# Mutations in a minibinder designed against a bacterial plasmid stabilization protein

The starting design was an 88-residue helical minibinder that rested its first and fourth helices against a bacterial plasmid stabilization protein, possibly a single domain of it.

Target sequence: MAYNVFFVPEAQAELDEAYLYYEQQQKGLGKIFVEAIRKTQNRICRFPSAWQPLSINTRRALVSRFPFGVIYFVDEDEIIIIAIAHLHRKPFYWIGRGDERAEP

Starting binder sequence: MERDELSERLTRLLWRLYKKLFRESPRGSLSFKYGSPASEEEKRRKLESFRRRAERAKEEIPDLPEADQPVAMILYRSIIRDIAEAAQ

Folding the sequences together gives this model.
Amino acid sequence: MAYNVFFVPEAQAELDEAYLYYEQQQKGLGKIFVEAIRKTQNRICRFPSAWQPLSINTRRALVSRFPFGVIYFVDEDEIIIIAIAHLHRKPFYWIGRGDERAEP
Amino acid sequence: MERDELSERLTRLLWRLYKKLFRESPRGSLSFKYGSPASEEEKRRKLESFRRRAERAKEEIPDLPEADQPVAMILYRSIIRDIAEAAQ
Repeated sequence: MAYNVFFVPEAQAELDEAYLYYEQQQKGLGKIFVEAIRKTQNRICRFPSAWQPLSINTRRALVSRFPFGVIYFVDEDEIIIIAIAHLHRKPFYWIGRGDERAEP
Repeated sequence: MERDELSERLTRLLWRLYKKLFRESPRGSLSFKYGSPASEEEKRRKLESFRRRAERAKEEIPDLPEADQPVAMILYRSIIRDIAEAAQ
């Protein structure tokens, strides 16, 4: 079964922010992080039901070597990535506070 | 209605609404996001229809289990963000 993978805008922003953070820590580290995300996406596509449920319709796949999870749900042949979340922070921490992350 | 069933239905409704807004082919009504001047009023009307549908769905989000509310809210915000960008 081939899946189409889609990032919602907020998930894309989280990925971009993490990329920039790691690239600032060490040149090339952001690229390694993005590749780890891509590998996680591939694993989700191969085994979409193998990861721990986060809620009734979402699951969280762990990203190797980085303290992040990919939060997603499945609709037919589509996998929708709704967050790239740091494991030591509550997922969606910014929604409940009313404070938004700054978006340039 | 069972809250888990509501959560699944509302999440998929919002995702499918977002998909129609952003990913419909150029020949569909959602292609108006980047449409010609001759369709500006039709574009405005369609965007407002999507906004109303998203706002109605948002009203049900507090009825979801607490763990499911953030997912629905993310999808809602994605719709509103894309509507705002298309209206520029």

Helix 1 of the binder ran from the target's loop at Ile56 and Asn57 across the strands bearing Phe6, Phe73 and Ile80, and its basic side chains met the target's Asp75 and Glu78. Helix 4 lay against the target's Pro9, Phe73, Ile82, Phe92 and Ile95.

All structures and outcomes came from computational prediction, and none was confirmed by experiment. Each mutant was compared with the parent sequence, meaning the best design up to that point. Mutations always refer to the binder.

## Helix 3 and the contacts around target Asn57 and Phe73

Mutating glutamate 55 to arginine left predicted binding essentially unchanged. The glutamate, in helix 3, had no stable contact with the target, and the charge-reversed mutant could not be placed reliably in the complex. The parent sequence was kept.

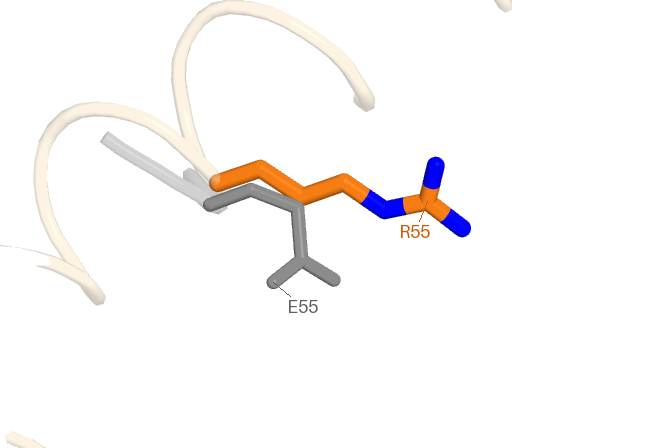
Glutamate 55 to arginine, with no target residue near enough to draw; close-ups show the old side chain in gray, the new one in orange and target residues in blue. In every panel, a dashed line is a polar contact in that particular model; the text counts only contacts that most of the models share.

Changing threonine 11 to valine gave a much better predicted binder. In helix 1, the threonine had hydrogen-bonded to target Asn57 and touched Phe73. Valine, similar in shape but with a methyl in place of the hydroxyl, lay against both. The binder's Arg12 and Asp68 gained hydrogen bonds to Asn57, and its Glu8 now reached Ile56. A nonpolar group probably suited the aromatic ring better, while neighbors satisfied the asparagine. This mutant became the parent sequence.

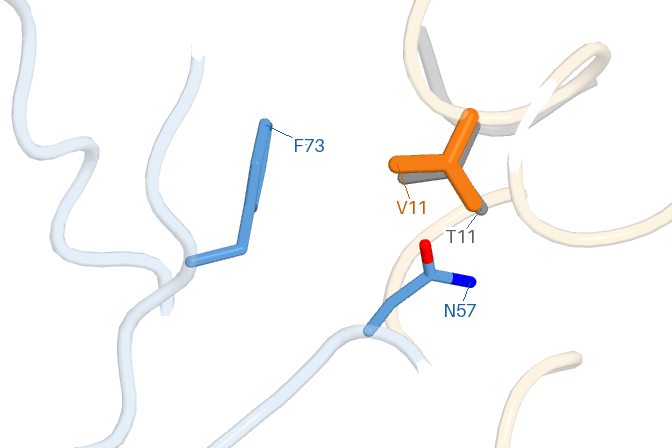
Threonine 11 to valine, beside target Asn57 and Phe73.

With aspartate 68 to methionine and leucine 75 to isoleucine, both in helix 4, the modelled interaction became much weaker. Asp68 had hydrogen-bonded to target Ser55 and Asn57, a role methionine is poorly equipped for, and Leu75 had rested on Phe73. No dependable binding arrangement emerged, and either mutation could have been responsible.

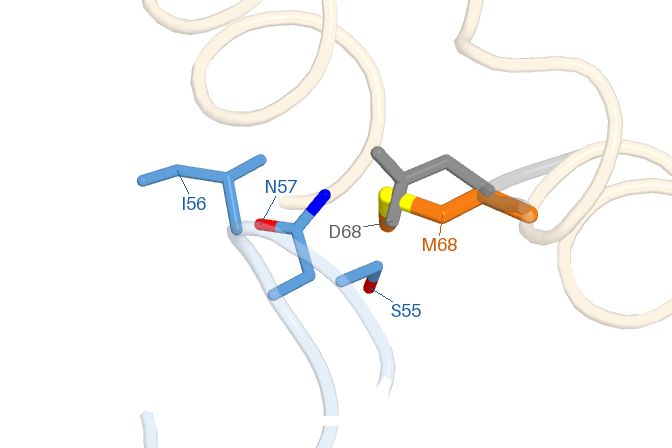
Aspartate 68 to methionine, overlaid on the parent's pose, with target Ser55, Ile56 and Asn57.

Valine 71 to aspartate produced a much poorer predicted binder. The valine, in helix 4, had nestled among target Thr58, Phe73 and Ile82. The mutant's placement was uncertain, but the likely cause was the cost of stripping water from a carboxylate in such nonpolar surroundings.

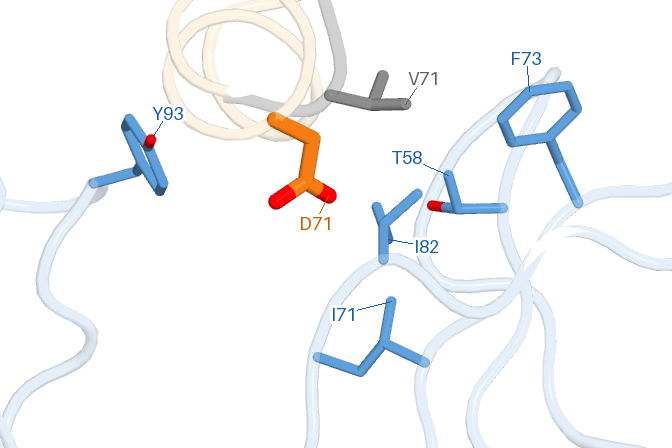
Valine 71 to aspartate, overlaid on the parent's pose, among target Thr58, Ile71, Phe73, Ile82 and Tyr93.

The modelled interaction was far weaker after mutation of arginine 12 to proline. From helix 1, the arginine had hydrogen-bonded to target Asn57 and the backbone of Val74, and had lain along Asp75 in a salt bridge. Proline can supply none of these polar bonds and tends to distort a helix. Both effects may have contributed, although the mutant gave no reliable complex to inspect.

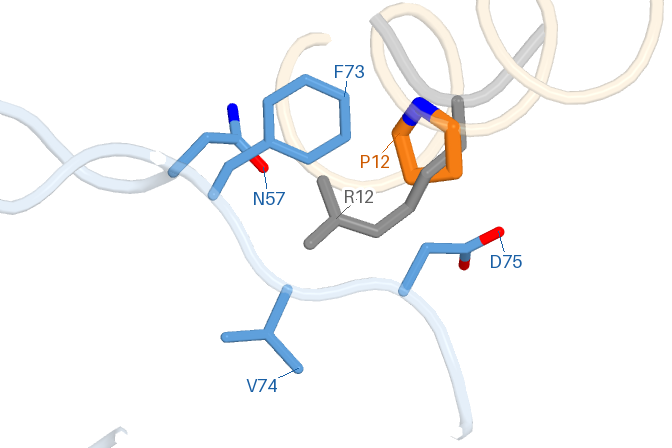
Arginine 12 to proline, with target Asn57, Phe73, Val74 and Asp75.

Combining arginine 12 to asparagine with valine 71 to alanine made a far poorer predicted binder, whose position on the target was unresolved. Asparagine lacks the reach and charge that had linked Arg12 to target Asp75, and alanine would fill less of the space beside Phe73 and Ile82. Their separate effects were unknown, and the parent sequence still carried only the Val11 mutation.

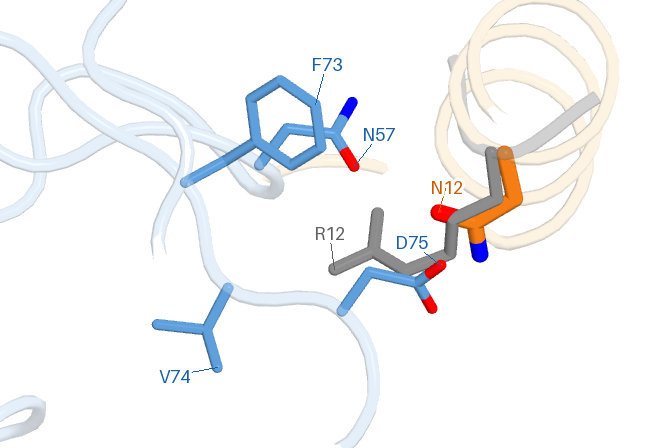
Arginine 12 to asparagine, overlaid on the parent's pose, with target Asn57, Phe73, Val74 and Asp75.

## Helix 4 near target Pro9

Glutamate 55 to arginine, together with arginine 81 to glutamine, yielded a better predicted binder. Position 55 stayed clear of the target with either side chain. In helix 4, Arg81 had leaned on target Pro9, which the shorter, neutral glutamine only grazed. These contacts did not explain the gain. Arg55 alone had made no difference in the starting design, but Gln81 was never tested alone, so the credit belonged to the pair. Both entered the parent sequence.

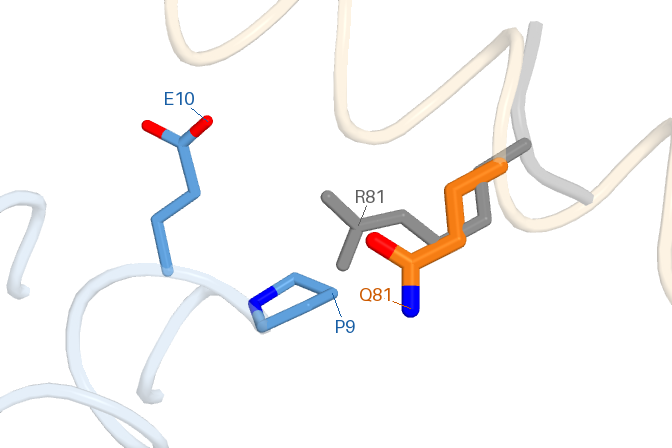
Arginine 81 to glutamine, near target Pro9 and Glu10.

Leucine 75 to isoleucine with glutamine 81 to valine greatly weakened the modelled interaction. Ile75 still met target Phe73, while Val81 lost the marginal contact with Pro9, changes that seemed small for the outcome. Both new residues branch at the beta carbon and favor helices less than those they replaced, so they may have unsettled helix 4.

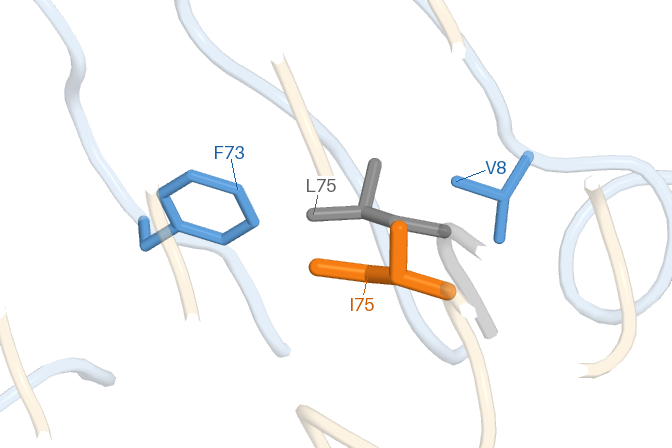
Leucine 75 to isoleucine, beside target Val8 and Phe73.

## Helix 1 and the target's acidic edge

The mutant carrying arginine 12 to tyrosine and arginine 16 to valine was a much poorer predicted binder. Both arginines had formed salt bridges with target Asp75, and Arg16 had also paired with Glu76. No trustworthy complex was obtained, but removing positive charge opposite these carboxylates was a plausible cause.

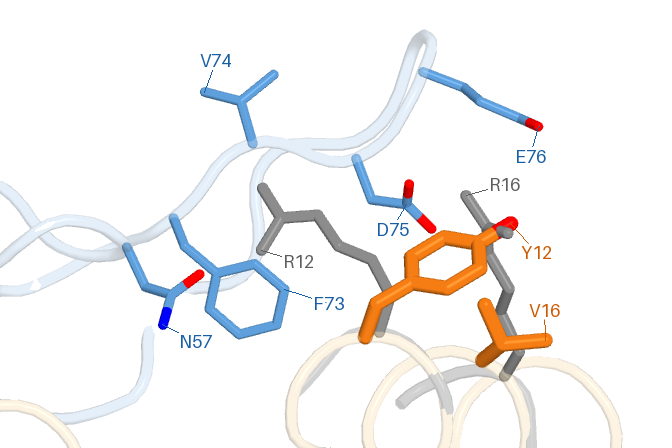
Arginine 12 to tyrosine and arginine 16 to valine, overlaid on the parent's pose, with target Asn57, Phe73, Val74, Asp75 and Glu76.

Lysine 19 to arginine left the modelled interaction about as strong as before. The lysine had lain against target Glu78 in a salt bridge. Arginine preserved this and added a bridge to Glu76, which perhaps counted for little because water competes for exposed charges. The parent sequence retained lysine.

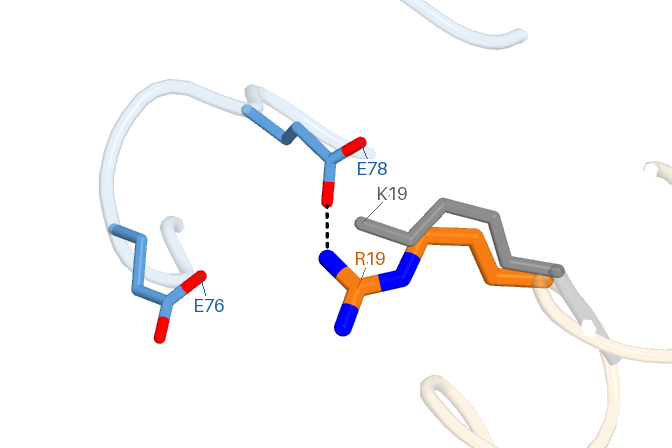
Lysine 19 to arginine, with target Glu76 and Glu78.

When aspartate 4 to glutamate accompanied arginine 12 to tyrosine, the modelled interaction was much weaker. Asp4 had touched target Ile56, and glutamate kept its charge while adding length. Tyrosine could not reproduce the salt bridge to Asp75, making it the likelier cause. This remained an inference, since the mutations came together and the binder's orientation was uncertain.

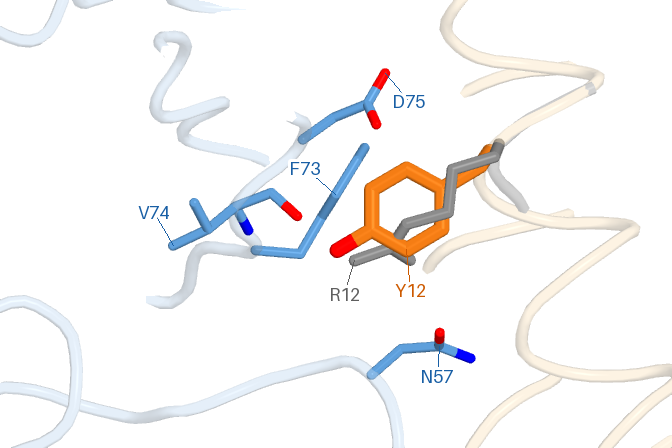
Arginine 12 to tyrosine, overlaid on the parent's pose, with target Asn57, Phe73, Val74 and Asp75.

Arginine 12 to lysine plus serine 78 to isoleucine gave a far poorer predicted binder. Lys12 still touched target Asp75 but lost the salt bridge and the hydrogen bonds to Asn57 and Val74. In helix 4, Ile78 kept the serine's contact with target Pro9 and also reached Val8, while the binder's Met73 and Ile74 gained contacts with Ile95 and Phe92, respectively. The result suggested that arginine's branched array of hydrogen-bond donors mattered beyond its charge, although the bulkier Ile78 may also have been costly.

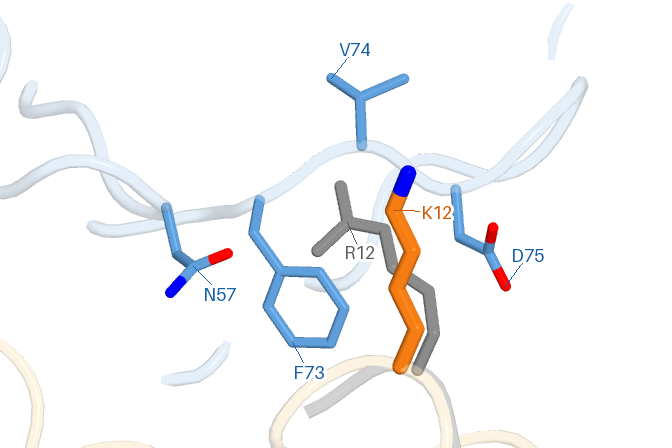
Arginine 12 to lysine, with target Asn57, Phe73, Val74 and Asp75.

## The target's Ser55 loop and the interface margins

Pairing tyrosine 18 to phenylalanine with aspartate 68 to asparagine made the modelled interaction far weaker. Tyr18, in helix 1, had lain against target Phe6, and Asp68 had hydrogen-bonded to Ser55 and Asn57. One mutation removed a hydroxyl, and the other exchanged a charged hydrogen-bond acceptor for a neutral amide. With no credible placement for the mutant, the loss could not be traced to either.

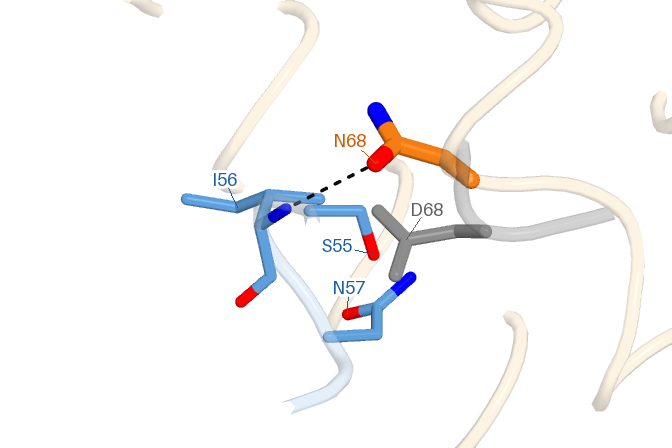
Aspartate 68 to asparagine, with target Ser55, Ile56 and Asn57.

Glutamate 8 to isoleucine with glutamine 69 to histidine resulted in a better predicted binder. Position 8, in helix 1, touched target Ile56 before and after, but now offered a fully nonpolar partner. The binder's Ser7 also gained a backbone hydrogen bond with Asn57. Position 69, in helix 4, had no lasting target contact in either form. Hydrophobic matching at Ile56 was a reasonable explanation, though Ile8 was not tested alone. Both mutations joined the parent sequence.

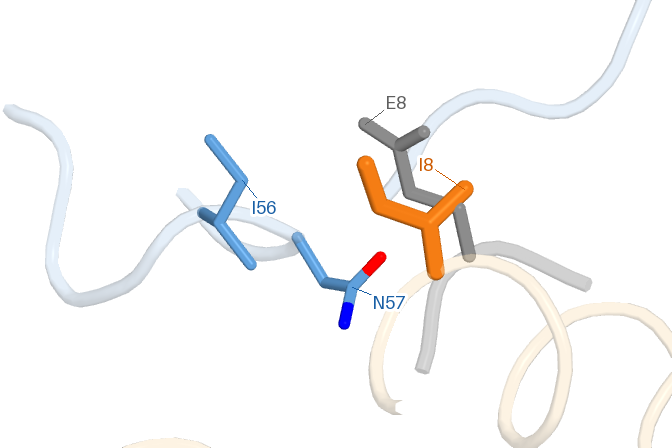
Glutamate 8 to isoleucine, beside target Ile56 and Asn57.

Serine 39 to proline was neither a better nor a poorer predicted binder. This binder loop position lay away from the target with either residue, and apparently tolerated a stiffer backbone. The mutation was not retained.

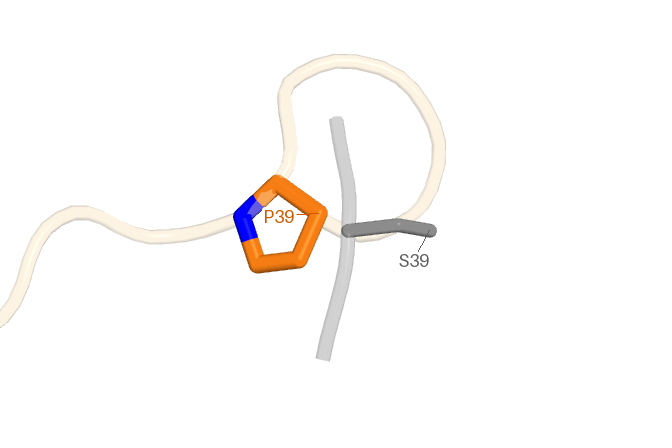
Serine 39 to proline, with no target residue close enough to draw.

The modelled interaction became weaker with lysine 19 to arginine and isoleucine 80 to tryptophan. Arg19 again bridged target Glu76 and Glu78. In helix 4, Ile80 had made no persistent contact, whereas tryptophan reached Glu103 near the target's C-terminus. Since Arg19 alone had been neutral in an earlier parent, suspicion fell on the bulky tryptophan, though its new contact did not explain the loss.

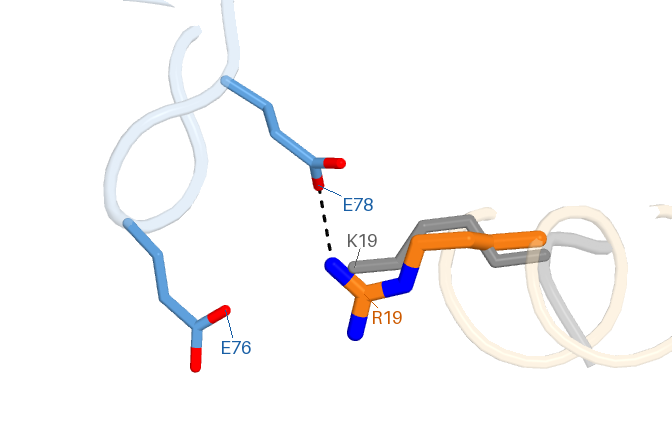
Lysine 19 to arginine, near target Glu76 and Glu78.

Alanine 67 to valine and leucine 75 to phenylalanine together gave a much poorer predicted binder. Ala67 had sat against target Ser55, and Leu75 against Phe73. Enlarging both may have crowded helix 4 away from the surface, but the mutant's binding mode was too uncertain to show this.

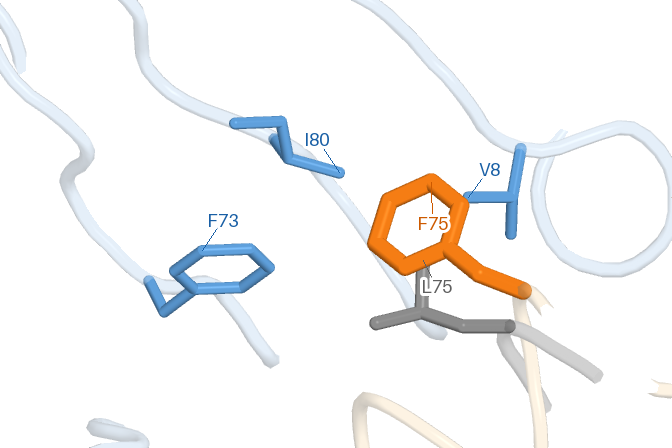
Leucine 75 to phenylalanine, with target Val8, Phe73 and Ile80.

## The complete interface

The best design carried threonine 11 to valine, glutamate 55 to arginine, arginine 81 to glutamine, glutamate 8 to isoleucine and glutamine 69 to histidine. It was a much better predicted binder than the starting design, and its interface was modelled with confidence.

Final binder sequence: MERDELSIRLVRLLWRLYKKLFRESPRGSLSFKYGSPASEEEKRRKLESFRRRARRAKEEIPDLPEADHPVAMILYRSIIQDIAEAAQ

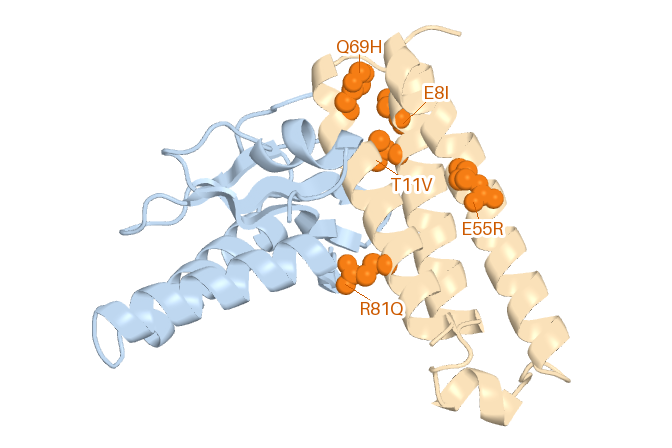
The final complex, with the target in pale blue, the binder in pale orange and side chains that differ from the starting design as orange spheres.

The predictions favored a nonpolar center around target Phe73, supplied by the binder's Val11, Val71 and Leu75. Valine at 11 was the only mutation shown to help on its own. Ile8 extended this surface to target Ile56. The binder's Trp15 covered target Phe6, Phe73 and Ile80, and its Pro70 and Ile74 met Phe92, although these positions were never varied.

Around that center, the predictions favored specific polar partners: arginine at binder position 12 for target Asn57, Val74 and Asp75, and aspartate at 68 for Ser55 and Asn57. Basic residues at 16 and 19 complemented the target's acidic edge, with lysine and arginine about equal at 19.

The clearest things to avoid were a negative charge at 71 and proline at 12. Every other mutant that replaced Arg12, Asp68 or Leu75 was also a much poorer predicted binder, even with similar side chains, though each carried a second mutation. Extra contacts at the margins did not by themselves make the modelled interaction stronger.